# Nanobody substitutions against a bacterial coiled coil domain-containing protein

Target sequence: MSEKEAYEKKLQAQLDEWNSEIDKLKAKADKAEADAQLEYYQQIDALREKQEKSNQKLDELKSASDDAWKDLKTGIDSALDSLGRSLESAKSRFK

Starting nanobody: QVKLEESGGGSVQAGGSLRLSCAASGHTSDIIRMGWFRQVPGKEREGVARIFVKPGATWYADSVRDRFTISQDNAKNTVYLQMNSLKLEDTAIYYCTLLDLFPSYGGRSGIVWGQGTQVTVSS

Structure prediction before any mutation:
């Protein structure tokens, strides 16, 4: 397994884990009282947008050549860090 | 599954107006939010306007505030984007988007995207 393939699998596994966690937050939001529910859906919407950007970065990585893929690492790591931090914040704010 | 169909795009001179429509079909009982994103080719998609179906709360990007209005017709599962005072910089492909309550299997975001409609603003 190449270094690129190992990095791809690590990213995909992380995104799959976070996707499951976001789905759990959607279930919590569905059961929340009305005055909290809008805020929770807004946070989930923001998380889904960041997830979309992260998935787009992973797609770019998968399409990159073996010679050029490392140029993408900083942008990918940044997108995943942003998503991960936002997810942790949302988890602490959902009751 | 939910499917989105956009309409109303086209060409218009700066200062003009267009109205975009987006109809949702399929499993529409659990819609959380509908909205519009836009993309200039070669650039990242950006959010334009959103409406959270209950209670109808809206959001707008700063670049379109006071010029664009999002509204909904829940009986038809349709949202509209009224675009007034159009500028050259509003030229983009506009995508209708939807967020619902269904789990997002397969590792994708769970945001549903339409096929997009071109808006071109000329001087």
């Amino acid at each position: 397994m190449s270094e690129k393939e190992a990095y791809e699998k690590k990213l995909q596994a992380q995104l799959d884990e976070w996707n499951s966690e976001i789905d759990k937050l959607k279930a919590k939001a569905d059961k929340a009282e009305a005055d909290a529910q809008l805020e929770y859906y807004q946070q989930i919407d923001a998380l889904r947008e960041k997830q979309e950007k992260s998935n787009q970065k992973l797609d770019e990585l998968k399409s990159a050549s073996d010679d050029a893929w490392k140029d993408l690492k900083t942008g990918i790591d940044s997108a995943l860090d942003s998503l991960g931090r936002s997810l942790e914040s949302a988890k602490s704010r959902f009751k | 599954q939910v499917k989105l169909e956009e309409s109303g795009g086209g060409s218009v001179q700066a200062g003009g107006s267009l109205r975009l429509s987006c109809a949702a079909s399929g499993h529409t009982s659990d819609i959380i939010r509908m909205g519009w994103f836009r993309q200039v080719p070669g650039k990242e998609r950006e959010g334009v306007a959103r409406i959270f179906v209950k209670p109808g709360a809206t959001w707008y990007a700063d670049s379109v505030r006071d010029r664009f209005t999002i509204s909904q017709d829940n009986a038809k599962n349709t949202v509209y984007l009224q675009m007034n005072s159009l500028k050259l910089e509003d030229t983009a492909i506009y995508y209708c988007t939807l967020l619902d309550l269904f789990p997002s299997y397969g590792g994708r975001s769970g945001i549903v995207w339409g096929q997009g409609t071109q808006v071109t603003v000329s001087s």

The site on this coiled coil protein is helical. Target L38 and Y41 offer a hydrophobic patch, while acidic D23, D30, D45, E49, E52 and D59 share the surface with basic K26 and R48. The nanobody meets it with three binding loops, CDR1 to CDR3, and part of its framework.

Numbering runs sequentially along each chain, not by an antibody scheme. Every structure and binding verdict here is computed, not measured.

## Design 1: R50Y, L101Y, S109D

What happens with tyrosines in CDR2 and CDR3, plus a CDR3 aspartate?

Prediction: Binding is greatly reduced. No reliable pose emerges, so the new contacts are unknown. Tyrosine cannot keep R50's salt bridges to target D45 and E49, but any of the three substitutions could be responsible.

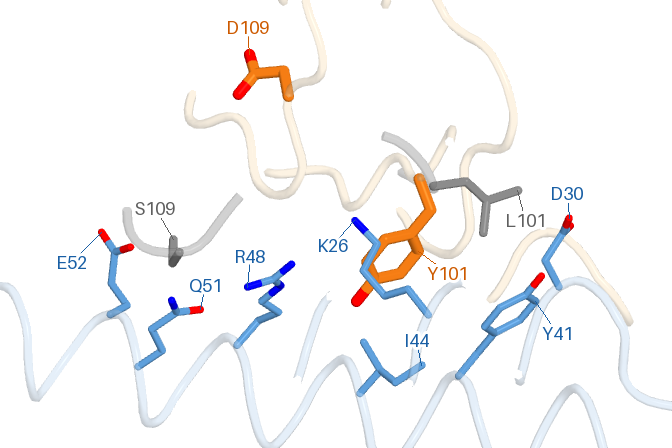
L101Y and S109D overlaid on the earlier pose near target Y41 and E52, with old side chains gray, new ones orange and target residues blue. Only one of the repeated predictions is pictured each time, with dashes for its possible hydrogen bonds; the description keeps to bonds found in a majority of the models.

## Design 2: D100L, S104Y, S109D

How do these three CDR3 substitutions fare together?

Prediction: The effect is strongly negative. L100 keeps the backbone hydrogen bond to target K26, and D109 bonds to target N55. However, position 104 loses its bond to target D23, and binder L101 leaves target Y41. Individual effects cannot be separated.

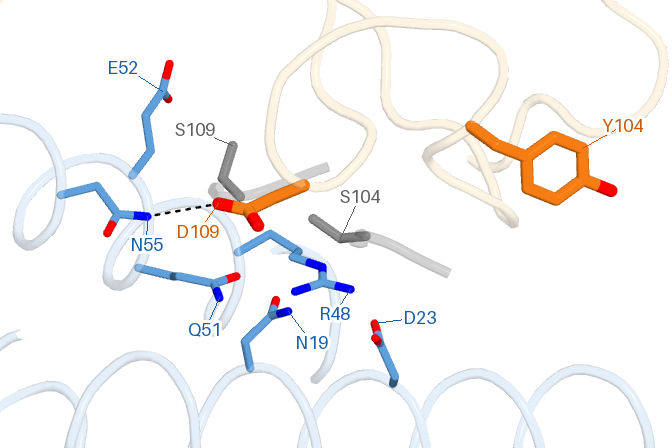
S109D and S104Y with target D23, R48, Q51 and N55.

## Design 3: R108G

What follows from replacing this CDR3 arginine with glycine?

Prediction: The nanobody binds worse. R108 lies against target N55 and pairs with target D59, whereas glycine only grazes the surface. Losing a positive charge beside an acid probably contributes.

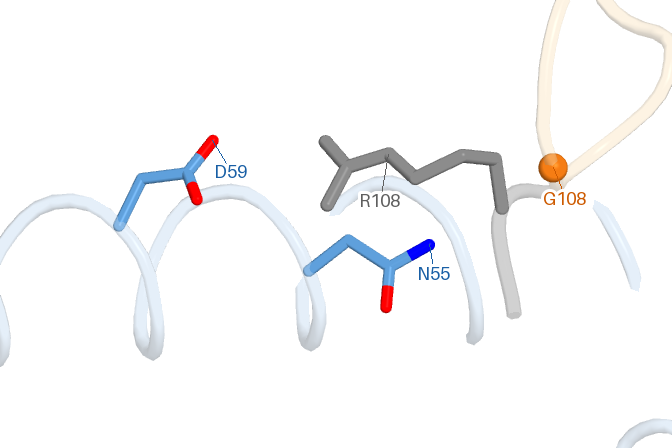
R108G with target N55 and D59.

## Design 4: F102I

Does exchanging a CDR3 ring for a branched side chain matter?

Prediction: Binding is improved, making this the running best. Both residues bond to target K26 through the backbone, and binder S109 loses a bond to target R48, so the contacts do not explain the gain.

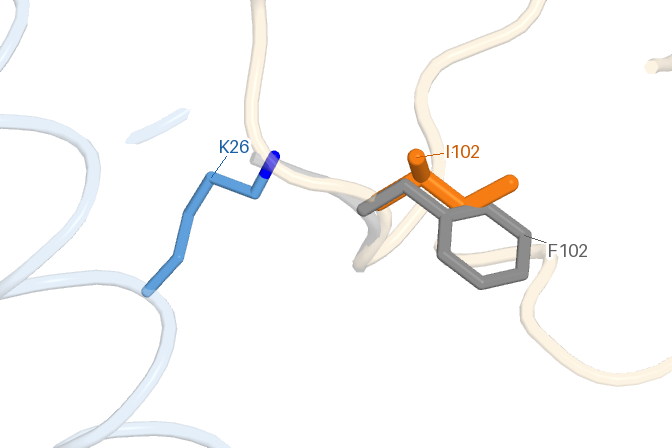
F102I with target K26.

## Design 5: G110N

With F102I carried forward, what does asparagine do at this CDR3 position?

Prediction: Binding is sharply reduced. Either residue only brushes the target, but binder I102 and S104 lose their backbone bonds to target K26 and D23. Glycine may permit a loop shape that asparagine disfavors.

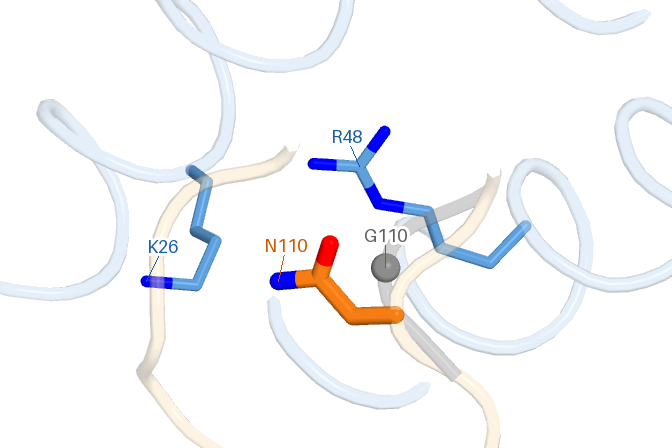
G110N with target K26 and R48.

## Design 6: D100G

What if this CDR3 aspartate loses its side chain?

Prediction: The design binds far worse. Position 100 gives up its backbone bond to target K26, and its neighbors lose contacts with target D23, K26 and D30. The aspartate may help organize the loop.

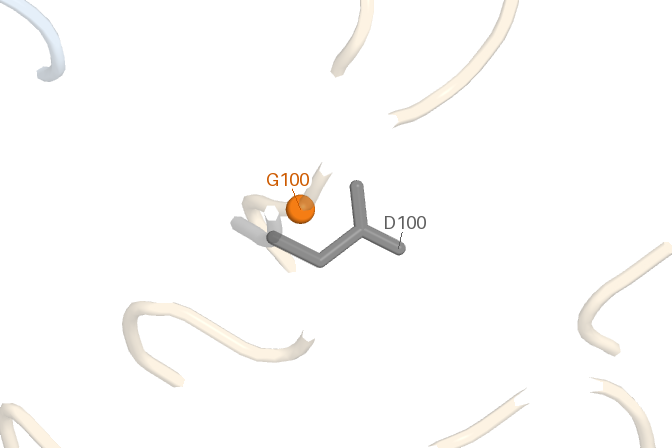
D100G in the nanobody.

## Design 7: G107R

How does an extra positive charge in CDR3 fare?

Prediction: Binding is essentially unchanged, and the running best stays. Glycine's backbone bonds to target D16 and N55 disappear, and arginine sits near the similarly charged target K26. A new bond from binder S104 to target D23 may compensate.

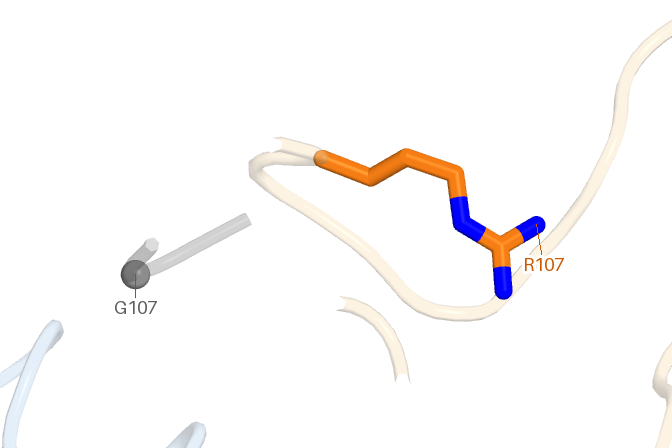
G107R, with the earlier nanobody overlaid on the new pose.

## Design 8: L101G

What comes of trimming this CDR3 leucine to glycine?

Prediction: The effect is positive, and L101G joins the running best. Leucine's packing against target D30 gives way to a backbone bond to target K26, which binder positions 100 and 102 release. In CDR1, binder D30 gains a salt bridge to that lysine, though it also nears target D30, and I32 packs against the lysine too. Removing bulk may let the loops resettle.

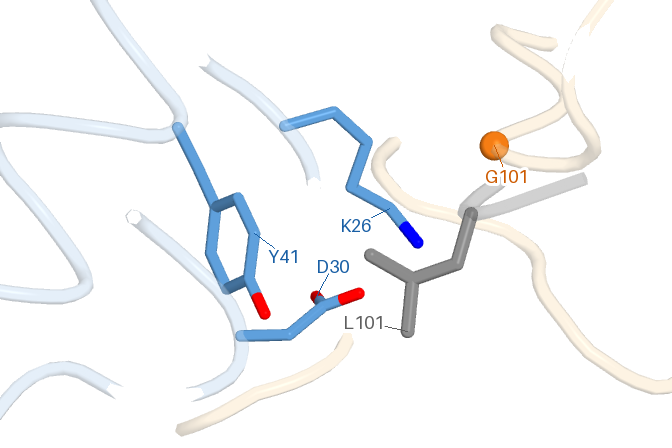
L101G with target K26, D30 and Y41.

## Design 9: F52Y, P55V, S109D

How do two CDR2 substitutions combine with a CDR3 aspartate?

Prediction: Binding is reduced. Y52 adds a hydrogen bond to target D45, and V55 extends proline's contact with target L38 to Q37 and Y41. D109, however, loses serine's hold on target R48 and E52, which may outweigh those additions.

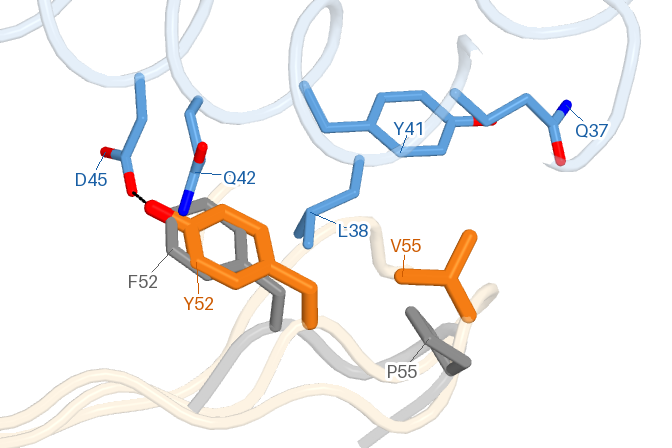
F52Y and P55V with target Q37, L38, Y41 and D45.

## Design 10: F52Y

What does this CDR2 substitution do alone?

Prediction: The effect is about neutral, so F52 stays. Both rings rest against target L38, Y41, Q42 and D45. Tyrosine's added bond to D45 may only repay the cost of removing water from these polar groups.

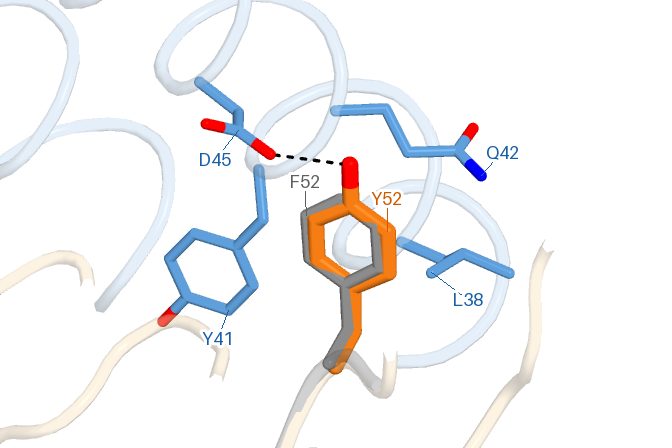
F52Y with target L38, Y41, Q42 and D45.

## Design 11: S109D

And the CDR3 aspartate by itself?

Prediction: It makes binding much worse. Serine bonds through its backbone to target R48 and fits against target Q51 and E52, while aspartate merely skims R48 and Q51. Repulsion from E52 is a plausible cause in this version of the loop.

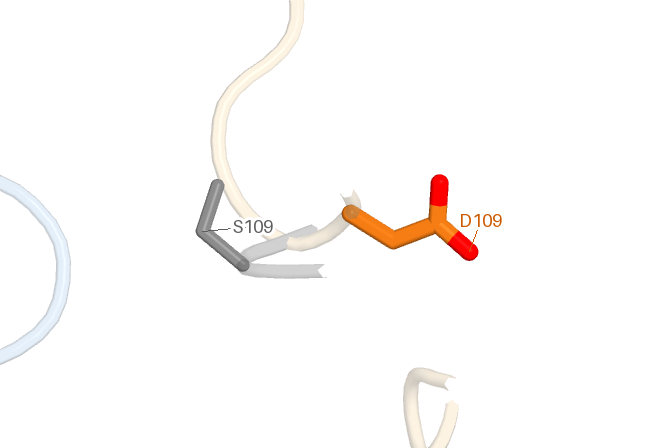
S109D, with the earlier nanobody overlaid on the new pose.

## Design 12: G107S

What does a small polar side chain do here in CDR3?

Prediction: Binding is roughly unchanged, and G107 is retained. Serine keeps the backbone bonds to target Q51 and N55 and adds contacts with target Q12 and L15. As with arginine, different contacts bring no clear benefit.

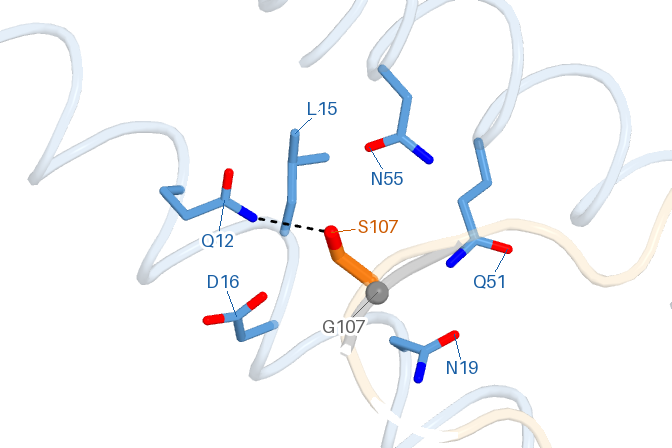
G107S with target Q12, L15, Q51 and N55.

## Design 13: D30Y, G101D, S109N

What results from one CDR1 and two CDR3 substitutions?

Prediction: There is a large negative effect. Binder position 30 trades its salt bridge with target K26 for packing against target Y41. D101 brings negative charge near target D30, and N109 makes only glancing contacts where serine fits closely. Each could contribute.

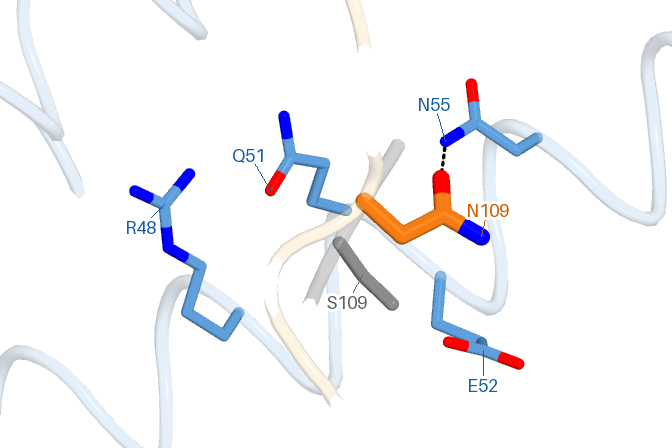
S109N with target R48, Q51, E52 and N55.

## Design 14: F52L

How does leucine compare with phenylalanine in CDR2?

Prediction: Binding is greatly reduced. Leucine still meets target Y41 but loses target L38, Q42 and D45. Since tyrosine is tolerated, this surface seems to need a broad aromatic ring.

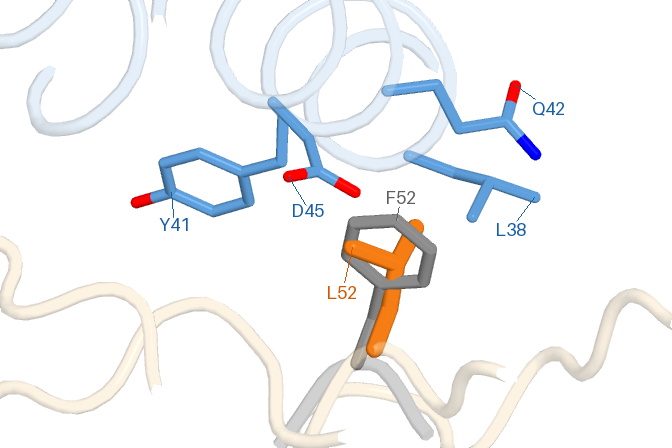
F52L with target L38, Y41, Q42 and D45.

## Design 15: I32P

What happens when proline enters CDR1?

Prediction: The nanobody binds far worse. I32 lies against target K26 and Y41, whereas the proline variant cannot be placed with confidence. Proline restricts the backbone and lacks an amide hydrogen, so it may distort the loop.

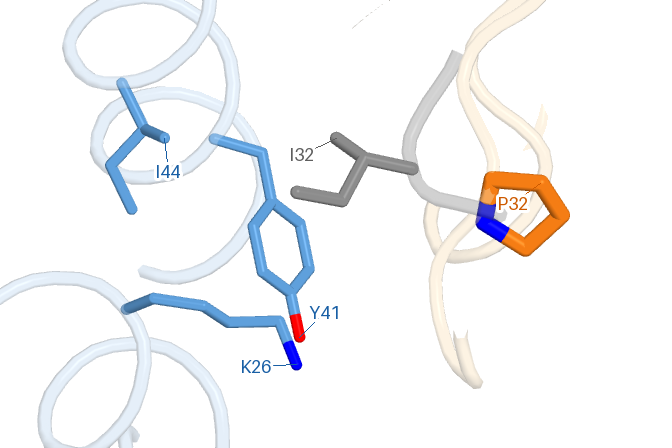
I32P overlaid on the earlier pose, with target K26, Y41 and I44.

## Design 16: P103R

How does arginine fare in place of a CDR3 proline?

Prediction: The effect is negative. Proline grazes target D23, arginine finds no lasting partner, and binder S104 loses its backbone bond to target N19. A shift in loop shape may be responsible.

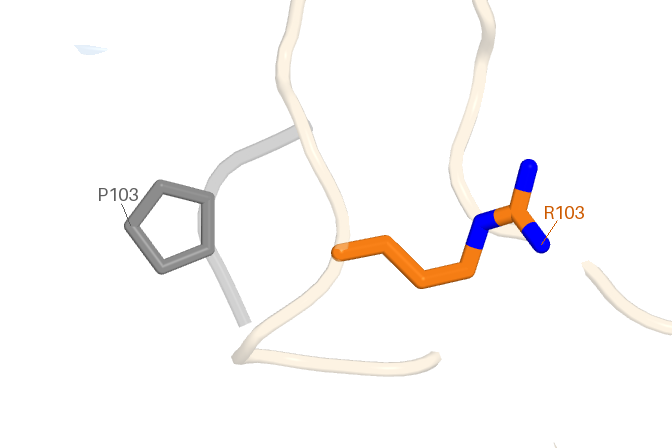
P103R, with the earlier nanobody overlaid on the new pose.

## Design 17: P55F, P103I, S109D

What if hydrophobic residues replace prolines in CDR2 and CDR3, alongside aspartate at 109?

Prediction: Binding is improved, and all three enter the running best. F55 covers target Q37, L38 and Y41, where proline meets only L38. I103, like proline, makes only faint contact. D109 keeps serine's packing against target Q51 and E52, despite the like charge, and bonds to target N55.

The wider CDR2 packing may help, but no design isolates P55F or P103I. Given its poor showing alone, S109D is either outweighed or better accommodated here.

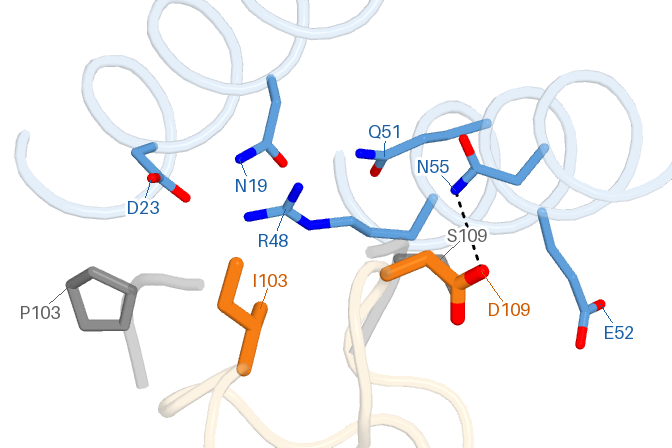
S109D and P103I with target D23, Q51, E52 and N55.

## The resulting nanobody

The overall best sequence: QVKLEESGGGSVQAGGSLRLSCAASGHTSDIIRMGWFRQVPGKEREGVARIFVKFGATWYADSVRDRFTISQDNAKNTVYLQMNSLKLEDTAIYYCTLLDGIISYGGRDGIVWGQGTQVTVSS

It carries P55F, L101G, F102I, P103I and S109D, and is predicted to bind far better than the start.

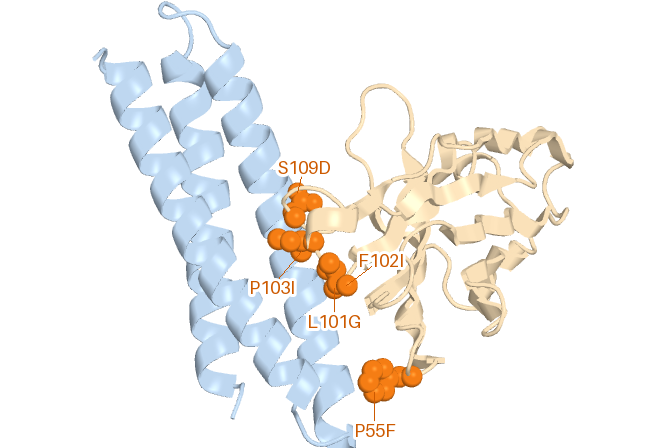
The final complex, with the target pale blue, the nanobody pale orange and substituted side chains as orange spheres.

## What this target wants from a binder

The predictions favor hydrophobic cover over target L38 and Y41: an aromatic ring at binder position 52, isoleucine at 32 and possibly phenylalanine at 55. They also favor positive charges with definite partners. Binder R108 pairs with target D59, and binder R33 and R50 with target D45 and E49, though only R108 is tested alone. Binder L99, I111 and W113, never varied, supply further packing along target D45 to E52.

In CDR3, the predictions favor glycine at 101 and 110, aspartate at 100 and isoleucine at 102, perhaps for loop shape, while 107 tolerates serine or arginine. They disfavor proline at 32, leucine at 52, glycine at 100 or 108, arginine at 103 and asparagine at 110. Aspartate at 109 accompanies improved predicted binding only together with P55F and P103I.